Designing a minibinder for an Aliidongia membrane protein

The target is a membrane protein from Aliidongia, or possibly one domain of it: MIAKFWKTFVAGLVLAVASTGAYAQVQQMGATPKPDDLIKALKPDAGAPGALSVRGIRVLNATPGGATAAAHPSAVALDVKFALGSADLTDAARQTIGQLAKAIKSDQLAPYRFQLSGHTDSTGKPDANMELSQRRAEAVKAYLVDNLGVAADRLQAVGRGQEEPLDPAHPESGVNRRVQVAILGAK

The starting minibinder is: NPRLRRQIRYAILRLILQFRRFIRHVRKAARKGGGPGAKKDIADLKSDIRDMRETIAELRAIIAALAAQ

Folding the sequences together gives this model.
């Protein structure tokens, strides 16, 4: 009974989050996002209706339903530049991460923890891309913590490899190479 | 179930990378021997341990789900 309920509950939740609708709710924030735009995109949207268009970003309609169930559909895709096949941060990546740090350290986001997920395109071997994406997510976390003063316990770094393309129709596209930021909940 | 087996492989990879980071931080803290930044070094180690514990909990859940099939 409990195992069947858990399997059905987990499968339903993963399907709802991992569906094409979940990818359509990810806000793309180029290489130079403003901290205020990041704050608005990441802040939990407790039942607010409508979509808001932000610089180079499409914000889809808020998920209808309870605030706790829909509190985490908001994700921001950042164009964090890495050297080819590397987790070494470029100067452009450091600037992008700097804007994220300003948002994370703001009073509005201070109560929250965040997941940093690394994503690759479909070129290369899947297990190598999983390792690379994990190392890239960890490099972003390390820079936020060591250089920009973000508390380490506010951040979780995970690699997703090529398994969650932003554009599933073009899995080799560079748009899939990104770092996503999403709320994990309160500290 | 090939999905669960992939999830196990990826969680193990993540744990290995988390452990390597933890070891680097332990070596860094040991070389400094305290002083300025010691509180941050301890906080970083605590965060590393929490990350590994969360990944181990995930692994246990996936293994339990696989065994229930």
């Amino acid at each position: 009974m409990i195992a069947k309920f858990w399997k059905t509950f987990v499968a339903g939740l993963v399907l709802a989050v991992a569906s094409t609708g979940a990818y359509a709710q990810v806000q793309q924030m180029g290489a130079t996002p403003k901290p205020d735009d990041l704050i608005k995109a990441l802040k939990p949207d407790a039942g607010a209706p409508g979509a808001l268009s932000v610089r180079g970003i499409r914000v889809l309609n808020a998920t209808p339903g309870g605030a706790t169930a829909a509190a985490h559909p908001s994700a921001v895709a950042l164009d964090v530049k890495f050297a080819l096949g590397s987790a070494d941060l470029t100067d452009a990546a450091r600037q992008t991460i700097g804007q994220l740090a300003k948002a994370i350290k703001s009073d509005q986001l201070a109560p929250y923890r965040f997941q940093l997920s690394g994503h690759t395109d479909s070129t290369g071997k899947p297990d190598a891309n999983m390792e690379l994406s994990q190392r890239r997510a960890e490099a972003v976390k390390a820079y936020l913590v060591d250089n920009l003063g973000v508390a380490a316990d506010r951040l979780q770094a995970v690699g997703r490899g090529q398994e969650e393309p932003l554009d599933p129709a073009h899995p080799e596209s560079g748009v899939n190479r990104r770092v996503q930021v999403a709320i994990l909940g309160a500290k | 179930n090939p999905r669960l087996r992939r999830q196990i492989r990826y969680a193990i990879l993540r744990l290995i990378l988390q452990f390597r980071r933890f070891i680097r931080h332990v070596r860094k803290a040991a070389r400094k021997g305290g002083g300025p930044g010691a509180k941050k070094d301890i906080a970083d180690l605590k965060s590393d341990i929490r990350d590994m514990r969360e990944t181990i909990a995930e692994l246990r859940a996936i293994i339990a789900a696989l065994a229930a099939q």

All structures and binding outcomes here are computed by a model, not measured.

1. With S47E in its second helix, the binder is predicted to bind the target worse than the parent sequence, which for now is the starting design. S47 sits against target A152 and hydrogen bonds to its backbone. With glutamate there, the model cannot place the binder reliably, so there are no new contacts to read. A likely explanation is that a small hydroxyl suits this close approach, while glutamate is longer and cannot donate the same hydrogen bond. The serine stays.

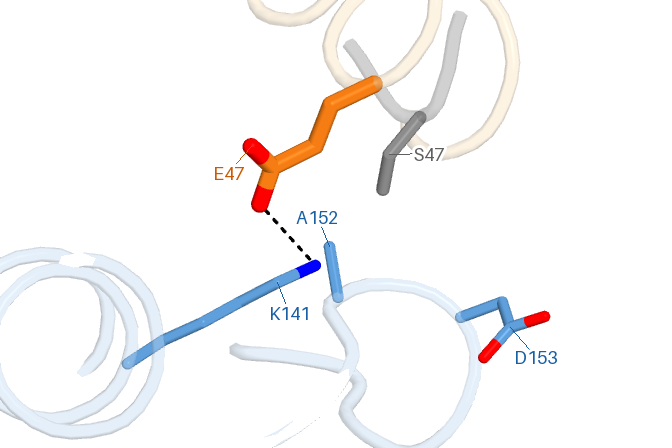
S47E beside target K141, A152 and D153, with the old side chain in gray, the new one in orange and target residues in blue. Each close-up shows one of several predicted models, with close polar atoms joined by dashes; the discussion ignores those that don't recur across predictions.

2. According to the structural model, R14Y in the first helix decreases binding. The parent's R14 rests against target Q134 and V158, whereas the tyrosine design has no dependable docked position. Arginine is long and flexible, with a greasy stem and a polar tip, and a rigid ring may be unable to follow the same path across the surface. The swap is dropped.

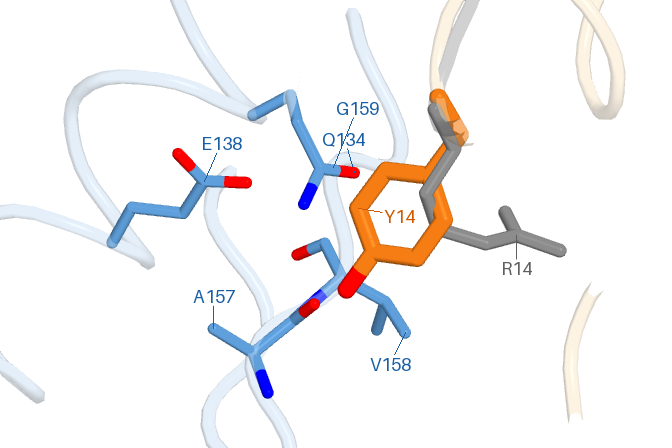
R14Y laid onto the parent's pose, with target Q134, E138, A157, V158 and G159.

3. The sequence containing R50E, in the second helix, is predicted to bind more loosely. Binder R50 only grazes target D153, yet reversing its charge leaves the binder's placement uncertain. Charges act beyond touching distance, so a glutamate near that aspartate could be repelled even where the arginine makes little direct contact. R50 is kept.

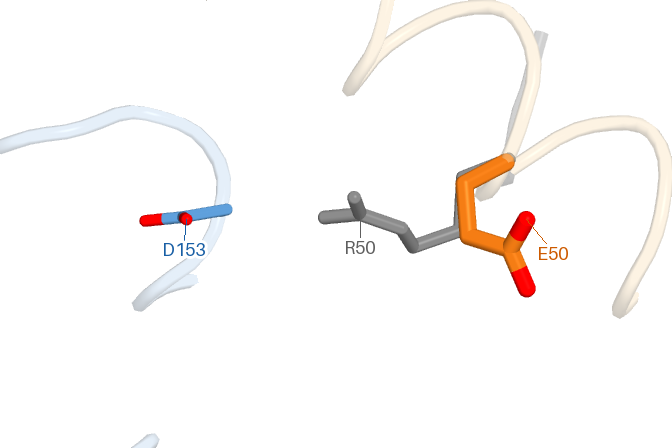
R50E next to target D153.

4. Computationally, the binder carrying Q18R compares unfavorably with the parent sequence. Q18, in the first helix, just brushes target E138. An arginine might look like a natural partner for that acid, but the model finds no convincing arrangement for the complex. The old contact is too faint to explain the loss, and Q18 remains.

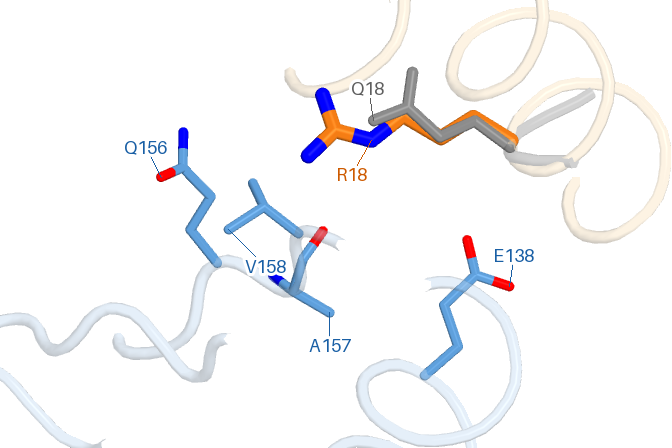
Q18R laid onto the parent's pose, with target E138, Q156, A157 and V158.

5. With L17N, the binder is expected to bind worse. L17 extends from the first helix to lie against target Q134 and R135, and the asparagine design fails to settle into a clear pose. Although both target residues are polar, their side chains have carbon stems that a leucine can cover. Asparagine probably offers too little nonpolar surface for that job, and it is also a poorer helix former. The leucine stays.

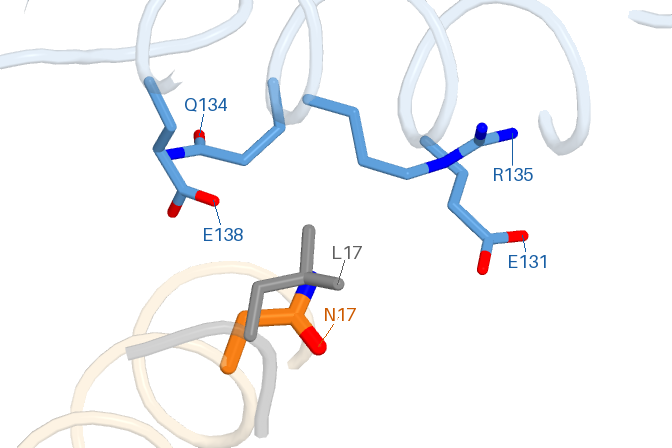
L17N among target E131, Q134, R135 and E138.

6. In the model, R21A leaves binding about the same. R21, in the first helix, forms a salt bridge with target E138 but also sits close to the positive target K141. Alanine gives up both the attraction and the repulsion, keeping only a glancing contact with E138 as the binder shifts. The two effects may roughly cancel, a reminder that a salt bridge has to be judged along with its neighbors. The parent is unchanged.

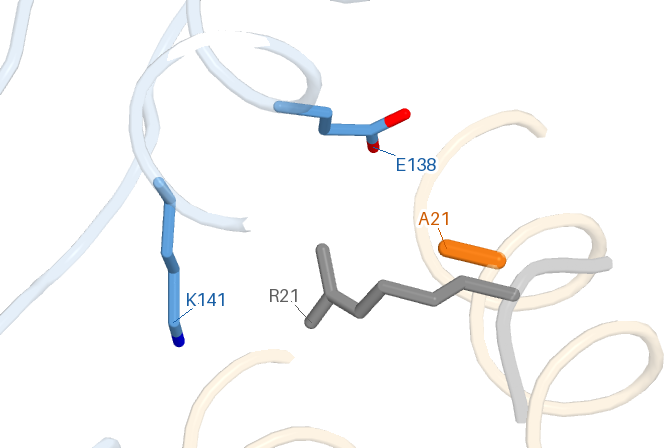
R21A with target E138 and K141.

7. The sequence containing K40R is predicted to hold the target less tightly. K40, in the second helix, makes a salt bridge with target D146. Arginine keeps the charge, but the model loses confidence in where the binder sits. Its broad, flat tip may fit here less well than lysine's compact amine, though the contacts do not settle the matter. K40 is retained.

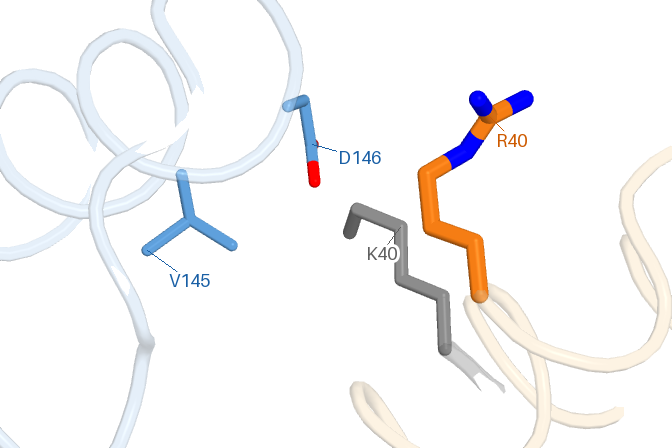
K40R near target V145 and D146.

8. The binder carrying R14Q fares worse than the parent in the calculation. As with tyrosine, no trustworthy pose emerges to replace the one in which R14 lies against target Q134 and V158. Glutamine is flexible and polar, so those qualities alone seem insufficient. Both replacements lack arginine's reach and positive charge, and either could matter. R14 stays.

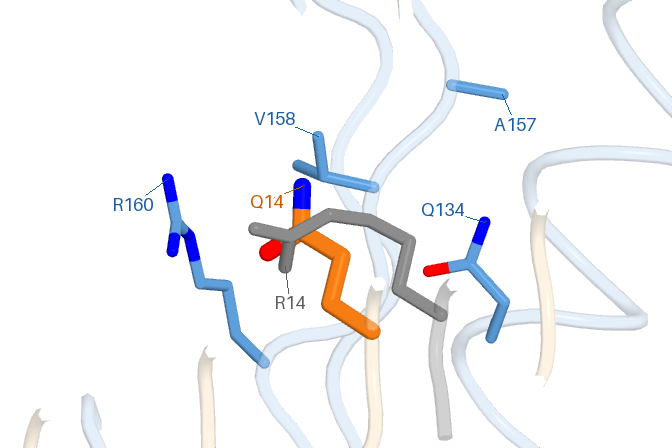
R14Q with target Q134, A157, V158 and R160.

9. With R21T, the binder is predicted to bind better. Threonine replaces the salt bridge to target E138 with a hydrogen bond, and no longer puts a positive charge beside target K141. The pose shifts, and binder L17 trades its contact with target R135 for one with E131. Alanine also removed the charge without a predicted gain, so the benefit may come from engaging E138 with a neutral side chain, or from the accompanying shift. This design becomes the parent sequence.

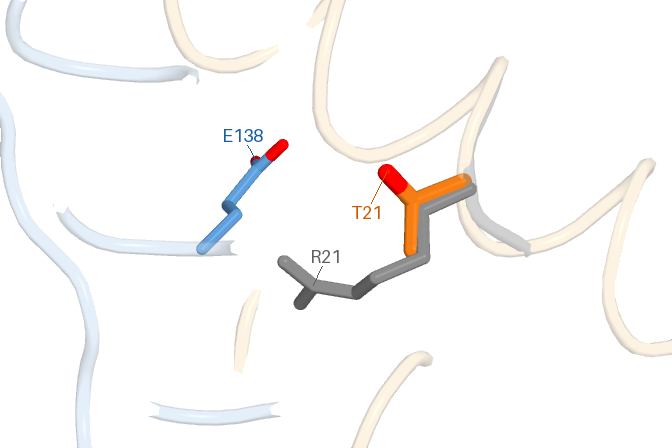
R21T and target E138, with the old binder laid onto the new pose.

10. According to the model, L13I in the first helix increases binding. Isoleucine lies against target M130 and E131, just as leucine did, while nearby binder L17 regains its contact with target R135. The two side chains are the same size but branch at different points, so the gain probably reflects a closer fit along this target helix. L13I joins R21T in the parent.

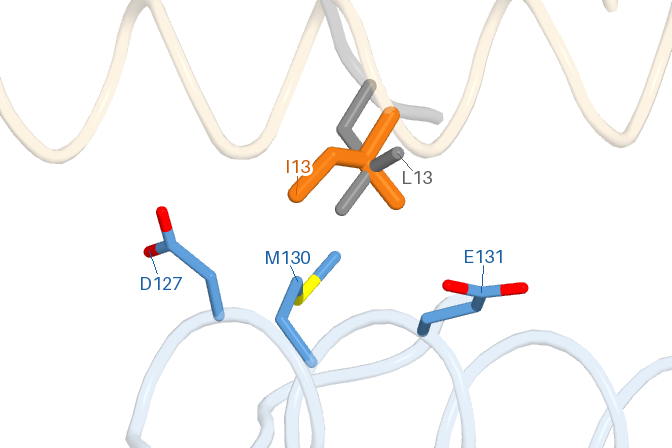
L13I against target D127, M130 and E131.

11. The sequence containing R20E is predicted to bind far more loosely. R20, in the first helix, sits near target R135, so on paper the swap turns a repulsion into an attraction. Instead, the model can no longer dock the binder with any certainty. The contacts do not explain this, though one possibility is that the nearby target acids E131 and E138 matter more than R135. R20 is kept.

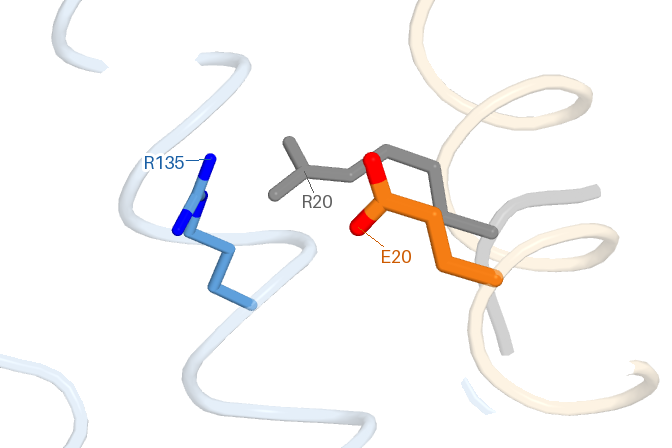
R20E beside target R135.

12. Computationally, the binder carrying Y10V falls far behind the parent. Y10, in the first helix, touches target D127, M130 and E163 and hydrogen bonds to E163. Valine keeps only the M130 contact, and the binder moves. Hydrogen bonds disappear across both helices: binder R14 to the target G159 backbone, binder S47 to the target A152 backbone, and binder E54 to target Q156. That wider disruption may matter more than the local loss. The swap is discarded.

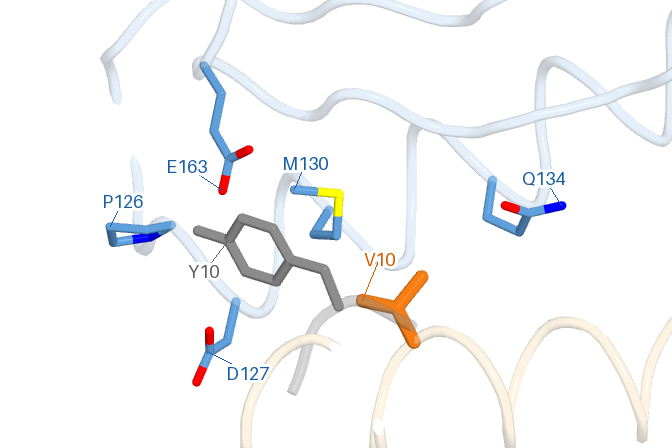
Y10V with target P126, D127, M130, Q134 and E163.

13. With I16R in the first helix, the binder is expected to bind better. Neither isoleucine nor arginine makes a lasting contact with the target here, so the contacts offer no explanation. Arginine favors helices and adds positive charge near an acidic stretch of the target, but any benefit from those properties is conjecture. I16R is carried forward alongside L13I and R21T.

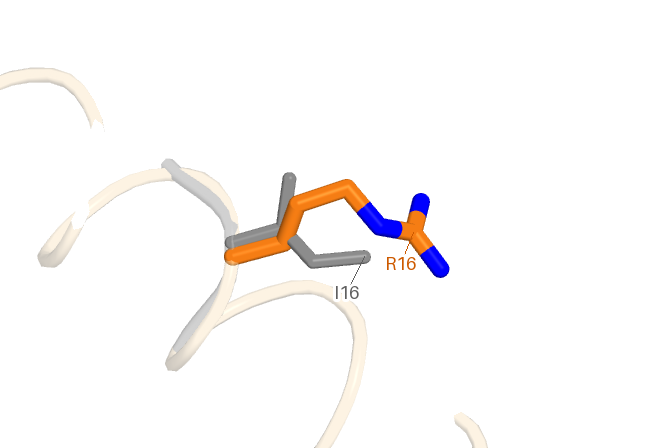
I16R, with no target residue close enough to be drawn.

14. The structural model has Y10N increasing binding. Like valine, asparagine keeps the contact with target M130 and gives up those with D127 and E163, including the hydrogen bond. This time, though, the hydrogen bonds farther along the interface survive. Binder R6 switches its salt bridge from target E163 to D127, and binder T21 recovers its hydrogen bond to target E138, which had lapsed in the parent. The ring is evidently dispensable, and a small polar residue may suit these acidic surroundings better than a branched, greasy one. Y10N enters the parent sequence.

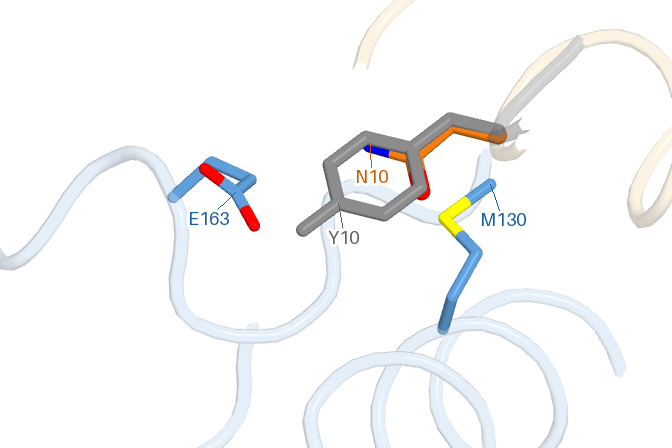
Y10N with target M130 and E163, the old binder laid onto the new pose.

15. The sequence containing N1S is predicted to bind about as tightly as the parent. This position lies in the loop at the binder's N-terminus, and neither side chain stays in touch with the target. Exchanging small polar residues there presumably changes little, and N1 remains.

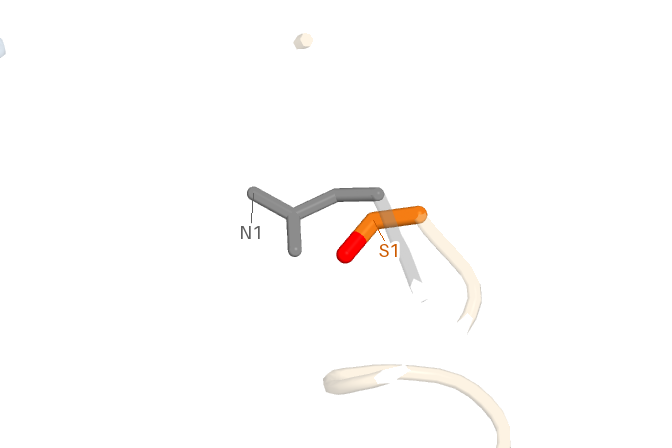
N1S, with no target residue near enough to show.

16. In the calculation, the binder carrying I62L performs comparably to the parent. Position 62, toward the end of the second helix, has no persistent target contact with either residue. Exchanging these isomers mattered at position 13, but here there appears to be no target surface for the new shape to fit. I62 is kept.

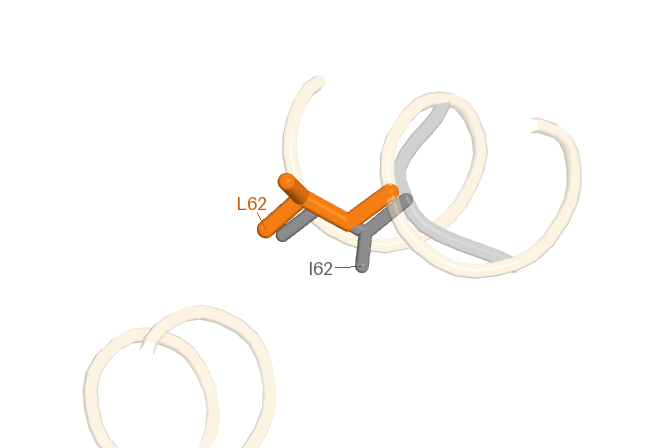
I62L, with no target residue within drawing range.

The best design overall is design 14, which combines Y10N, L13I, I16R and R21T and is predicted to bind far better than the start, with a confidently modelled interface: NPRLRRQIRNAIIRLRLQFRTFIRHVRKAARKGGGPGAKKDIADLKSDIRDMRETIAELRAIIAALAAQ

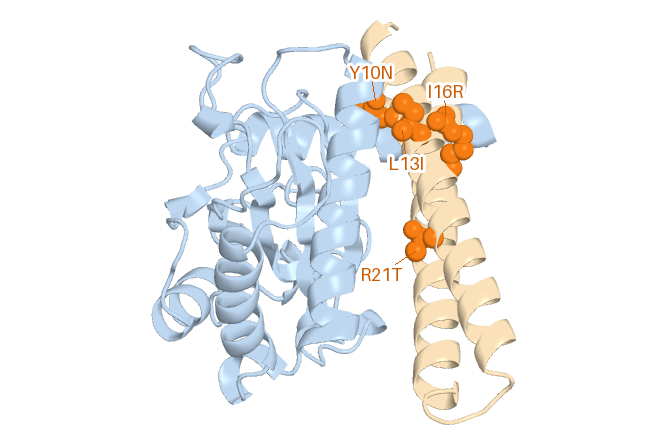
The final complex, with the target in pale blue, the binder in pale orange and the side chains that differ from the start as orange spheres.

For this target, the predictions favor a first helix with a nonpolar center and polar flanks. Binder I13 and L17 cover the target helix around M130, E131, Q134 and R135, while binder R6 and R9 form salt bridges with target D127. Position 14 favors arginine, which in the final model spans target M130, Q134 and V158 and hydrogen bonds to Q134 and the G159 backbone. Small, neutral, polar residues do best at the flanks, with asparagine at 10 against target M130 and threonine at 21 bonding to target E138. Arginine is also preferred at 16, for reasons the contacts do not reveal.

On the second helix, the predictions favor lysine at 40 for target D146, a small serine at 47 for target K141 and the A152 backbone, and arginine at 50, which reaches the target D153 backbone. Binder D51 and E54, neither of them varied, supply acids for target K141 and R113, with E54 also bonding to Q156.

The models argue against glutamate at binder positions 20, 47 and 50, valine at 10, tyrosine or glutamine at 14, asparagine at 17, and arginine at 18 or 40. Above all, they caution against choosing a residue for the nearest target charge alone, since the predicted gains at this interface seem to come mostly from fit and neutral polar side chains.